User: Which surface of the target does this binder cover? The target is ribosome hibernation promoting factor from Myxococcota, and the binder is an antibody Fv.

Target sequence: MEVSFTFRQVEPSEGVKNYAREKIAKLQKYLRAPLTADVILSVERHLQTVEVMVHGDGHRFAGTHQSEDMYASIDLVIDKIDRQIRDDKDASADRRKHSGGISQMSGKTEK

Starting design: VH: EVTLKESGPALVKPTQTLTLTCTFSGFSLSEPGVGVGWIRQPPGKALEWLANISSDDQKSYNPSLKNRLTISKDTSKNQVVLTMTNMDPVDTATYYCARRGKLAFGVWGQGTMVTVSS VL: DIQMTQSPSSLSASVGDRVTITCLASEDIYDSLAWYQQKPGKAPKLLIYAADSLESGVPSRFSGSGSGTDYTLTISSLQPEDFATYYCQQTLRSPWTFGGGTKVEIK

Predicted complex (target, then binder):
């Protein structure tokens, strides 16, 4: 798992980095290969924005949120990405069930 | 299980200072992204946010109350205290404390009714 | 301050009806919106956070949608236990203002 951080208009914080790494690491349980993530943290006019892009298993997942609380914004973005990954897994499982029928259908047509 | 409970006087006279204590369990105010807030509701009326204190001791207040509010925490006792000065009959309401996480108040106390009357 | 306009102020519906409640913010709140249910004499209960995220333990007939300034709470098939008052709250910038509430009554 590799996580990169970009801080815009805000002081870098090891506490924020460690919190984000911990939350992102929990997404790895859904992915077969080590994930990579890009995290952008910015502040403008007291709004703290978190943008996260996660790459894993050939797919890209992304989220953004703004608030007055950087940790809360991280939590919300990770919840959004968690949902995207779980939805993608469900769609992939359904496709494999239908695709698996090709081999079975070939056996059926041979009688 | 997360629980919160408000305690304080049921009756306050005009001009007096109200002190409310929120005692909670099942979580710590040392957890990042967590806070405890106070919300009130006058009888038959809408909810009004009053104040919040976060785990990193950041405090926020409803500006409509003109610095009448002070919020503090005692992490070792799992308590949050709200003080509201110069009480008036219009401040009669049910006062709730609630846990804030993911930018929402996910668990609420039962509320305590405070009547401001002579 | 961000103003929240909730509509309707009350509605009457039957069990099984689809119910929609709207909340308009005076400025963009970037999906920082919560929905609460409150029954008489009880504390509010969180239903939806971040505009469309369902709180744990909340039935799936509840859903949130919208973006920008316009947000909607939907109950897909109203149940007897859903007769209550509903509030929205913007959670972007303090003061975290509530809508005026929508009372959902049995028809």
């Amino acid at each position: 798992m590799e996580v990169s951080f970009t801080f815009r208009q805000v002081e870098p914080s090891e506490g924020v980095k460690n919190y984000a790494r911990e939350k992102i690491a929990k997404l790895q349980k859904y992915l077969r290969a080590p994930l990579t993530a890009d995290v952008i943290l910015s502040v403008e006019r007291h709004l703290q924005t978190v943008e996260v892009m996660v790459h894993g298993d050939g797919h890209r997942f992304a989220g953004t949120h703004q608030s007055e609380d950087m940790y809360a914004s991280i939590d919300l973005v990770i919840d959004k990405i968690d949902r995207q990954i779980r939805d993608d897994k469900d769609a992939s499982a359904d496709r494999r069930k239908h695709s698996g029928g090709i081999s079975q259908m070939s056996g059926k047509t041979e009688k | 299980e997360v629980t919160l409970k408000e305690s304080g006087p049921a009756l306050v006279k005009p001009t007096q200072t109200l002190t409310l204590t929120c005692t909670f369990s099942g979580f710590s105010l040392s957890e990042p992204g967590v806070g405890v807030g106070w919300i009130r509701q006058p009888p038959g009326k809408a909810l009004e946010w009053l104040a919040n204190i976060s785990s990193d001791d950041q405090k926020s207040y409803n500006p409509s109350l003109k610095n009448r509010l002070t919020i503090s925490k005692d992490t070792s006792k799992n308590q949050v205290v709200l003080t509201m000065t110069n009480m008036d009959p219009v401040d009669t309401a049910t006062y709730y404390c609630a846990r804030r996480g993911k930018l929402a108040f996910g668990v609420w106390g039962q509320g305590t009714m405070v009547t401001v009357s002579s | 301050d961000i103003q929240m306009t909730q509509s309707p102020s009350s509605l009457s519906a039957s069990v099984g009806d689809r119910v929609t409640i709207t909340c308009l913010a005076s400025e963009d709140i970037y999906d920082s919106l919560a929905w609460y249910q409150q029954k008489p004499g009880k504390a509010p209960k969180l239903l939806i956070y971040a505009a469309d995220s369902l709180e744990s333990g909340v039935p799936s007939r509840f859903s949130g949608s919208g973006s920008g300034t316009d947000y909607t709470l939907t109950i897909s098939s109203l149940q007897p236990e859903d007769f209550a008052t509903y509030y929205c709250q913007q959670t972007l910038r303090s003061p975290w203002t509530f809508g005026g509430g929508t009372k959902v009554e049995i028809k």

Model: It covers a helical face, the neighboring strands and a connecting loop. All structures and outcomes here are computed predictions, with no binding measurements behind them.

The target's helices supply Tyr19, Tyr71, Ala72, Asp75, Leu76, Asp79 and Arg83, its strands Leu47, His65, Gln66 and Ser67, and the loop Glu68. Binder residues carry HC or LC for heavy or light chain, and unlabelled residues are the target's. Numbering runs sequentially along each chain.

User: What happens in the first round, with HC G33W/LC Y30T?

Model: HC Gly33 in CDR-H1 grazes Asp69, Tyr71 and Ala72, while LC Tyr30 in CDR-L1 rests against Gln66. The pair is predicted to diminish binding severely. No reliable complex emerges, so contacts cannot explain it, though tryptophan may be too bulky here.

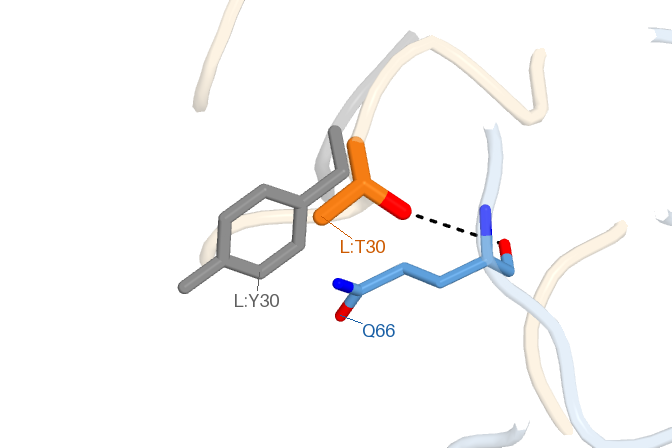
LC Y30T beside Gln66, with the old side chain gray, the new one orange and target residues blue. In every panel, a dashed line is a polar contact in that particular model; the text goes by what most predictions agree on, which may be fewer bonds.

User: And LC S53N?

Model: LC Ser53 in CDR-L2 hydrogen-bonds to Arg83. The substitution is predicted to be tolerated, without a gain. Asparagine only brushes Lys80 and Arg83, and CDR-L3 loses contacts with Gln66 and Glu68, suggesting that these interactions are dispensable. The starting design stays.

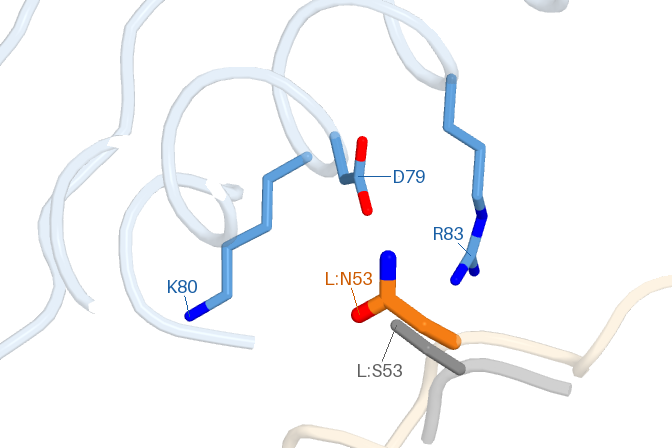
LC S53N with Asp79, Lys80 and Arg83.

User: What about HC K102R/LC Y30D?

Model: HC Lys102 in CDR-H3 lies along Asp75, Leu76 and Asp79, forming a salt bridge with Asp79, and LC Tyr30 contacts Gln66. Predicted affinity decreases. Arginine keeps the lysine's contacts but approaches the positive Lys23. LC Asp30 hydrogen-bonds to Gln66, while LC Ser32 loses its bond to that residue's backbone. Either the repulsion or the lost bond could contribute.

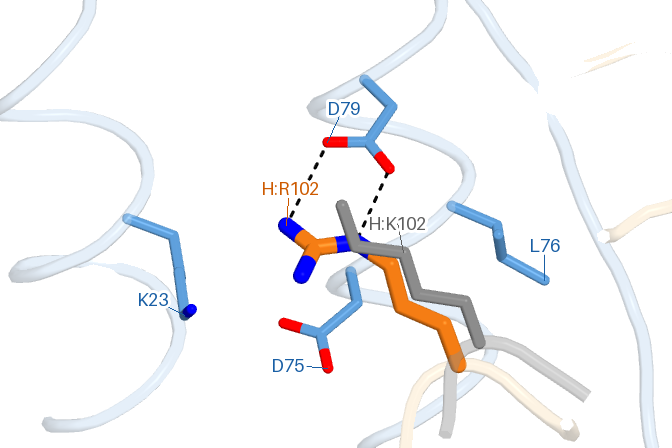
HC K102R among Lys23, Asp75, Leu76 and Asp79.

User: How does HC K102L/LC W96K fare?

Model: HC Lys102 pairs with Asp79, and LC Trp96 in CDR-L3 lightly touches Glu68. The predicted effect is strongly negative, and no trustworthy binding geometry remains. Leucine cannot form a salt bridge, and losing tryptophan might disturb the antibody's own packing, but the two effects cannot be separated.

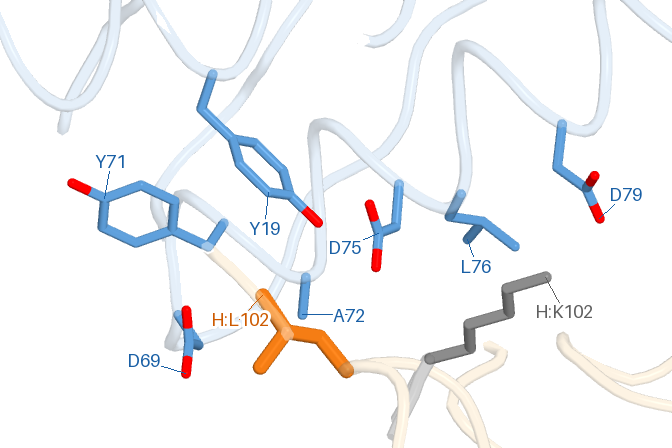
HC K102L with target residues including Asp75, Leu76 and Asp79.

User: What does HC P32L do?

Model: HC Pro32 in CDR-H1 sits against Tyr19 and Tyr71. Predicted affinity is about the same, so proline stays. Leucine touches both rings and adds a hydrogen bond from its backbone to Tyr19. This aromatic patch seems to accept either nonpolar side chain.

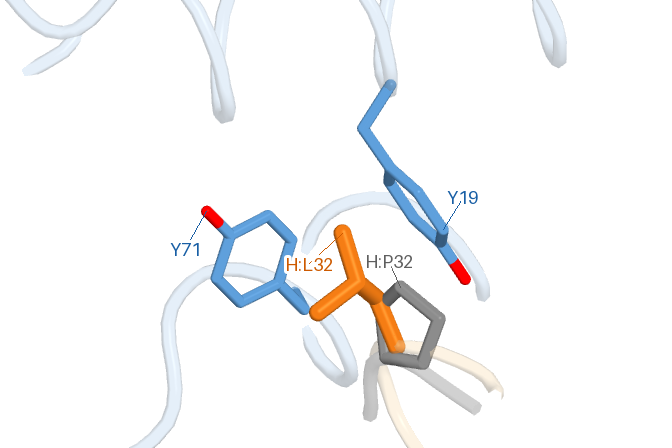
HC P32L next to Tyr19 and Tyr71.

User: And LC S32H/S94N?

Model: LC Ser32 in CDR-L1 hydrogen-bonds to His65 and the Gln66 backbone, while LC Ser94 in CDR-L3 bonds to Glu68 through its own backbone. The pair is predicted to be highly damaging. The complex is too uncertain for new contacts to be read, though a rigid histidine ring may fit poorly against the strand.

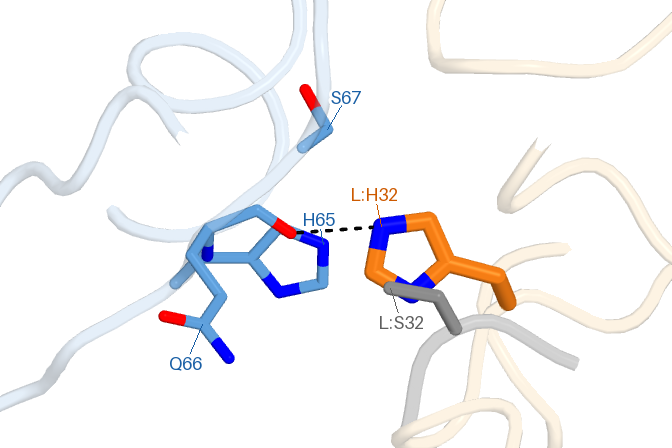
LC S32H alongside His65, Gln66 and Ser67.

User: What about LC Y30K/S53N?

Model: LC Tyr30 leans on Gln66, and LC Ser53 bonds to Arg83. Together the substitutions are predicted to boost binding, and this becomes the best design so far. Lysine still contacts Gln66, asparagine skims Asp79 and Arg83, and LC Ser32 loses its bond to the Gln66 backbone. Since LC S53N alone makes little difference, lysine probably supplies the gain. The contacts don't show why, although a positive charge may suit the target's acidic loop.

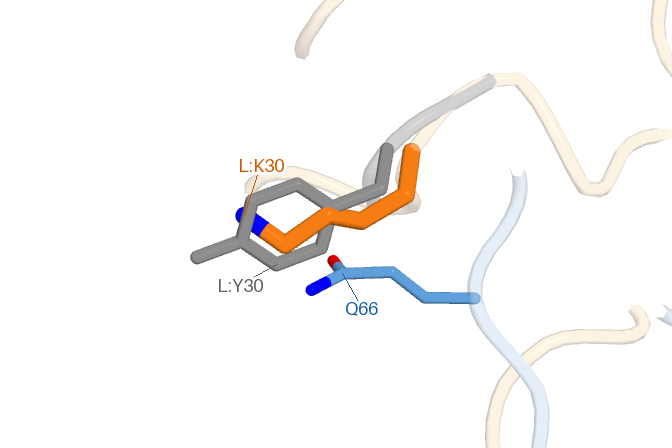
LC Y30K beside Gln66.

User: How does LC D31E/L92R compare with that design?

Model: LC Asp31 in CDR-L1 just reaches His65 and Lys80, and LC Leu92 in CDR-L3 meets Leu47. The predicted effect is negative, so neither is kept. Glutamate finds no lasting partner. Arginine contacts Leu47 and hydrogen-bonds to Gln66, but LC Lys30 loses its contact there, perhaps because the two positive side chains compete.

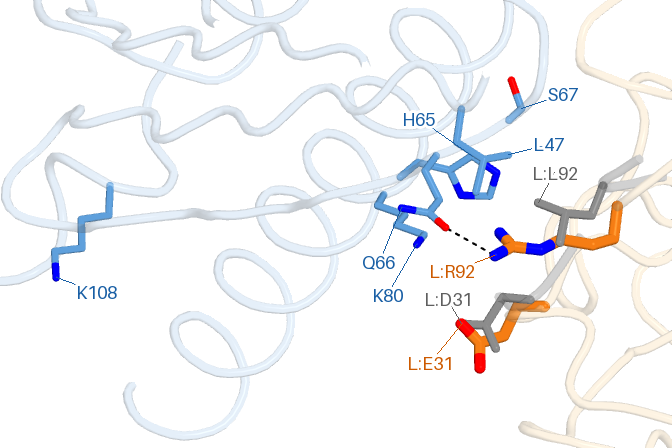
LC D31E/L92R with target residues including Leu47, His65, Gln66 and Lys80.

User: What happens with LC R93S?

Model: LC Arg93 in CDR-L3 lies against Glu68. Predicted binding hardly moves, and arginine stays. Serine hydrogen-bonds to Glu68, and LC Ser32 regains its bond to the Gln66 backbone, possibly offsetting the lost packing.

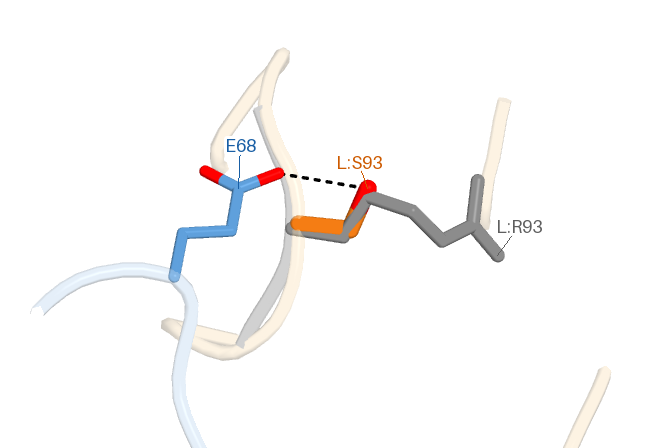
LC R93S near Glu68.

User: And LC R93K?

Model: This replaces the same arginine resting on Glu68. The predicted effect is neutral, and the substitution is not adopted. Lysine makes only glancing contact with Glu68, so close packing here appears to matter little.

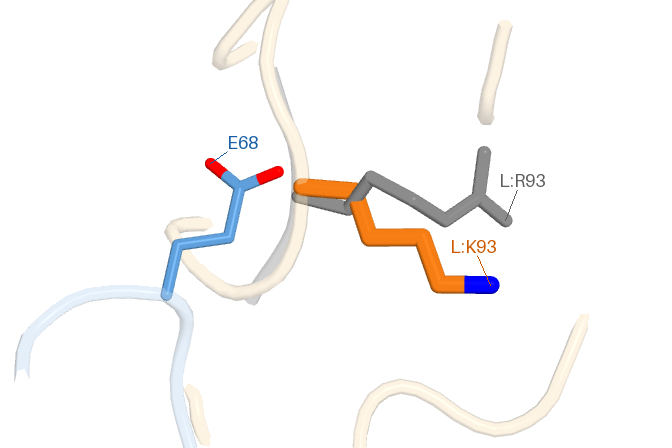
LC R93K near Glu68.

User: What does LC L92G do?

Model: LC Leu92 touches Leu47. Removing its side chain is predicted to be tolerated, though leucine stays for lack of a gain. Glycine merely grazes Glu68. Elsewhere, HC Lys102 leaves Leu76, and hydrogen bonds from LC Ser32 to His65 and the LC Asp52 backbone to Arg83 disappear. The contacts don't explain why this costs so little.

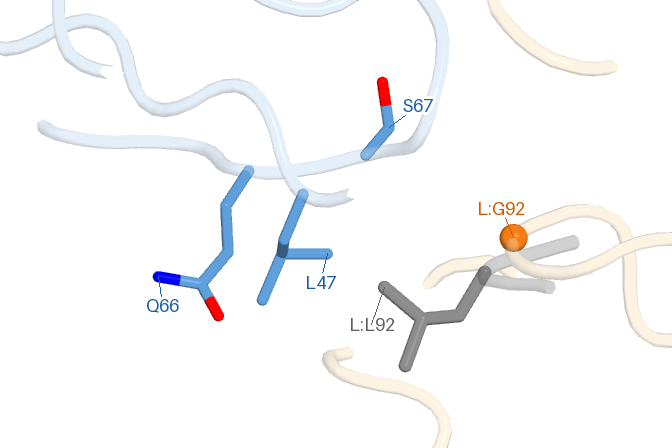
LC L92G with Leu47, Gln66 and Ser67.

User: How about LC S32N?

Model: In the best design so far, LC Ser32 hydrogen-bonds only to His65. Predicted affinity increases, and the substitution is carried forward. Asparagine bonds to both His65 and the Gln66 backbone, although HC Leu103 loses contact with Ser67 and LC Leu92 with Leu47. Its amide probably bridges the two strand partners more readily than serine's short hydroxyl.

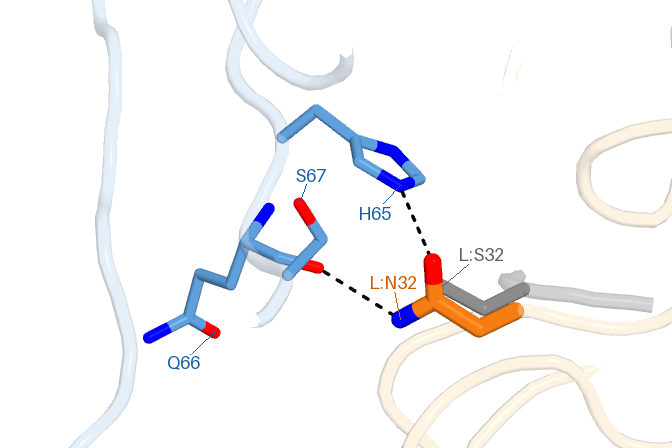
LC S32N alongside His65, Gln66 and Ser67.

User: What comes of HC G33H?

Model: HC Gly33 sits at the fringe of Asp69 and Tyr71. Predicted affinity is essentially unchanged, so glycine stays. Histidine settles against Tyr19 and Tyr71 while HC Pro32 loses both, apparently an even trade.

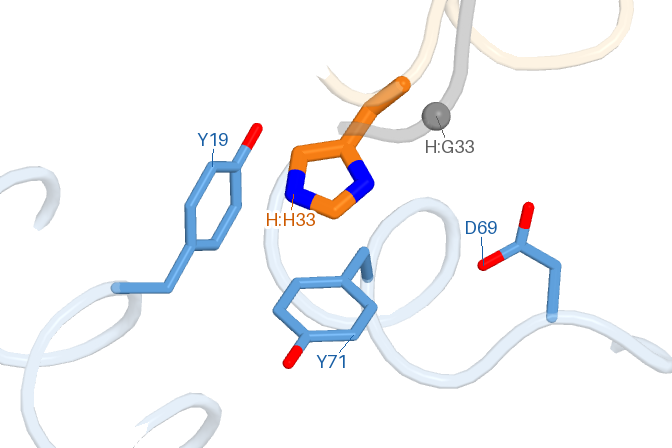
HC G33H among Tyr19, Asp69 and Tyr71.

User: And the round with HC K102Y/LC Y49E?

Model: HC Lys102 lies across Asp75 and Leu76 and pairs with Asp79. LC Tyr49, a framework residue, covers Leu76 and hydrogen-bonds to Asp79. Predicted affinity decreases sharply. Both replacements still pack against the helix, and HC Leu103 regains Ser67, but Asp79 loses its salt bridge and hydrogen bond and now faces a glutamate. That charge mismatch is a likely cause, though neither substitution is tested alone.

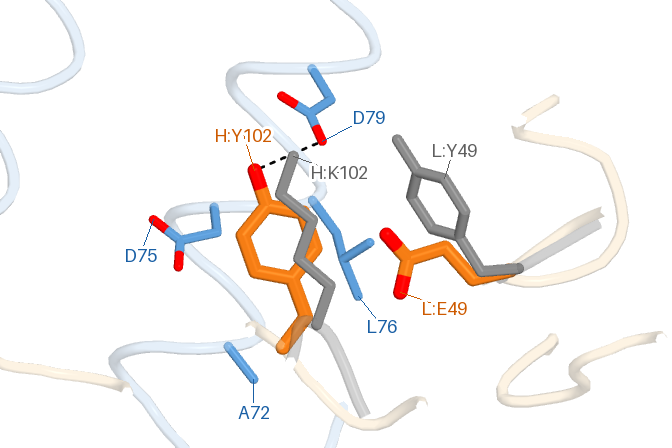
HC K102Y/LC Y49E with Ala72, Asp75, Leu76 and Asp79.

User: What about HC G33D/LC N32L?

Model: HC Gly33 has faint contact with Asp69 and Tyr71, and LC Asn32 bonds to His65 and the Gln66 backbone. This combination is predicted to diminish binding. Aspartate fits against Tyr71, Ala72 and Asp75, but brings its charge close to Asp69 and Asp75. Leucine touches Ser67 without making the strand hydrogen bonds, and LC Asn53 loses a bond it has by now formed with Arg83. Repulsion and lost bonds may both count.

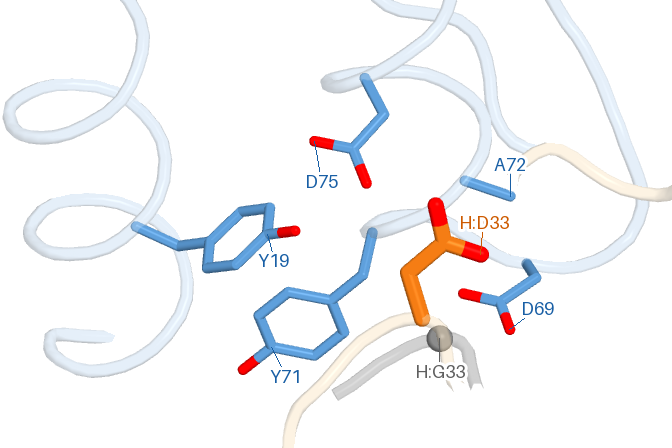
HC G33D among Tyr19, Asp69, Tyr71, Ala72 and Asp75.

User: How does HC L103I/LC N32Q fare?

Model: HC Leu103 in CDR-H3 nestles against Ala72 and Leu76, while LC Asn32 bonds to His65 and Gln66. The pair is predicted to be very damaging. Both new residues keep those contacts, and the LC Ser94 backbone regains Glu68. However, HC Lys102 and LC Ala50 come off Leu76, and the LC Asp52 backbone releases Arg83. Different branching or extra length may shift the antibody on the helix.

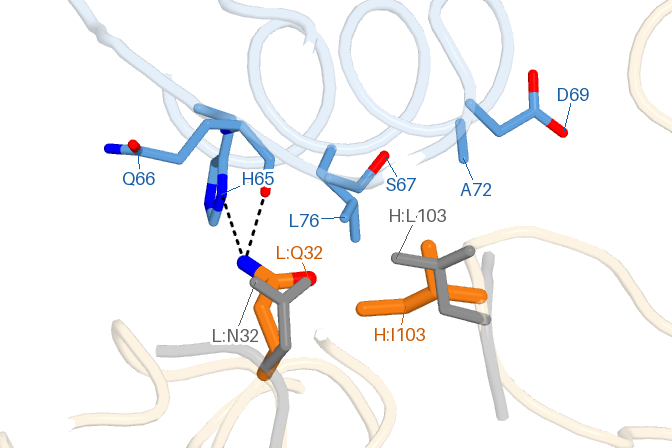
HC L103I/LC N32Q with target residues including His65, Gln66, Ala72 and Leu76.

User: What does LC D52E do?

Model: LC Asp52 in CDR-L2 holds Arg83 through a salt bridge and a backbone hydrogen bond. Predicted binding stays level, and aspartate is retained. Glutamate trades the hydrogen bond for packing, while HC Lys102 packs less closely on Asp79. The Arg83 salt bridge survives, which may be what matters.

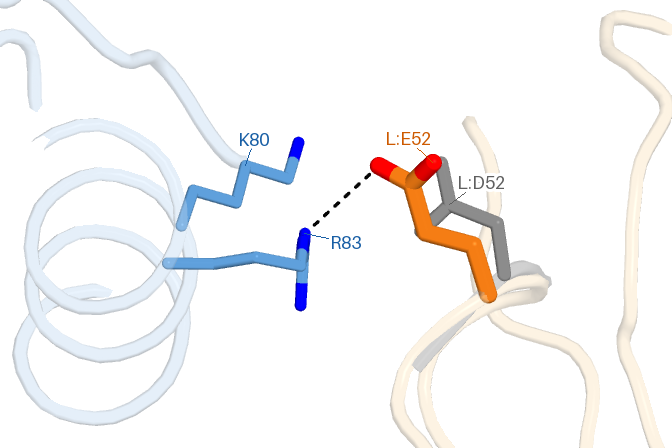
LC D52E next to Lys80 and Arg83.

User: And LC N53Y/L92N?

Model: LC Asn53 hydrogen-bonds to Arg83, and LC Leu92 now only skims Leu47, Ser67 and Glu68. The pair is predicted to be advantageous and is kept. Tyrosine spreads over Asp79, Lys80 and Arg83, while LC Asn92 brushes Glu68. LC Trp96 and the LC Ser94 backbone gain hydrogen bonds to Glu68, and HC Leu103 regains Ser67. HC Lys102 loses packing with Asp79 but keeps the salt bridge. The ring's broad contact and a resettled CDR-L3 could both help, so neither substitution gets sole credit.

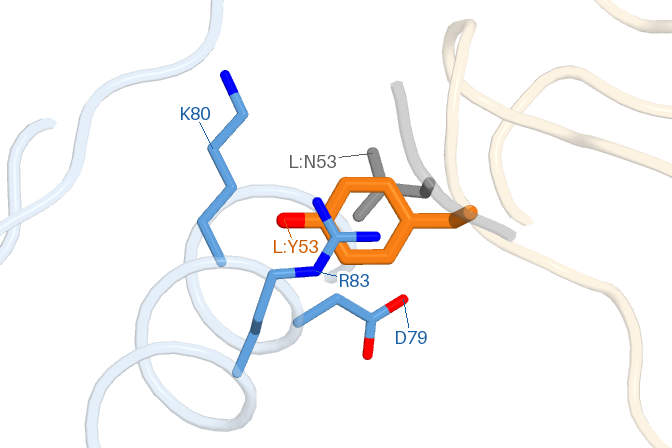
LC N53Y with Asp79, Lys80 and Arg83.

User: Which design is best overall?

Model: The one carrying LC Y30K/S32N/S53Y/L92N, with the heavy chain unchanged. Its interface is modelled with confidence, and its predicted binding is far better than at the start.

Final design: VH: EVTLKESGPALVKPTQTLTLTCTFSGFSLSEPGVGVGWIRQPPGKALEWLANISSDDQKSYNPSLKNRLTISKDTSKNQVVLTMTNMDPVDTATYYCARRGKLAFGVWGQGTMVTVSS VL: DIQMTQSPSSLSASVGDRVTITCLASEDIKDNLAWYQQKPGKAPKLLIYAADYLESGVPSRFSGSGSGTDYTLTISSLQPEDFATYYCQQTNRSPWTFGGGTKVEIK

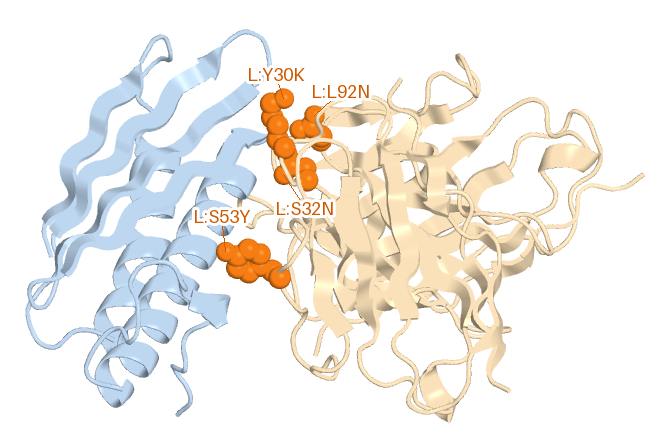
The whole final complex, with the target pale blue, the binder pale orange and side chains that differ from the start as orange spheres.

User: What does this target want from a binder?

Model: On the helical face, the predictions favor nonpolar cover for Ala72 and Leu76, supplied by HC Leu103, LC Tyr49 and LC Ala50, with complementary polar groups around it. HC Lys102 and the LC Tyr49 hydroxyl serve Asp79, an acidic side chain at LC position 52 meets Arg83, and LC Tyr53 lies across the neighboring charged residues. Along the strand, they favor the short amide of LC Asn32 for His65 and the Gln66 backbone, with lysine at LC position 30.

There is more freedom at LC positions 92 and 93, and Tyr19 and Tyr71 accept proline or leucine at HC position 32. The predictions argue against acidic groups near Asp69, Asp75 or Asp79, tryptophan at HC position 33, histidine, leucine or glutamine at LC position 32, and replacing HC Lys102, HC Leu103 or LC Trp96. All of these cautions come from paired substitutions, so the cost of each alone is uncertain.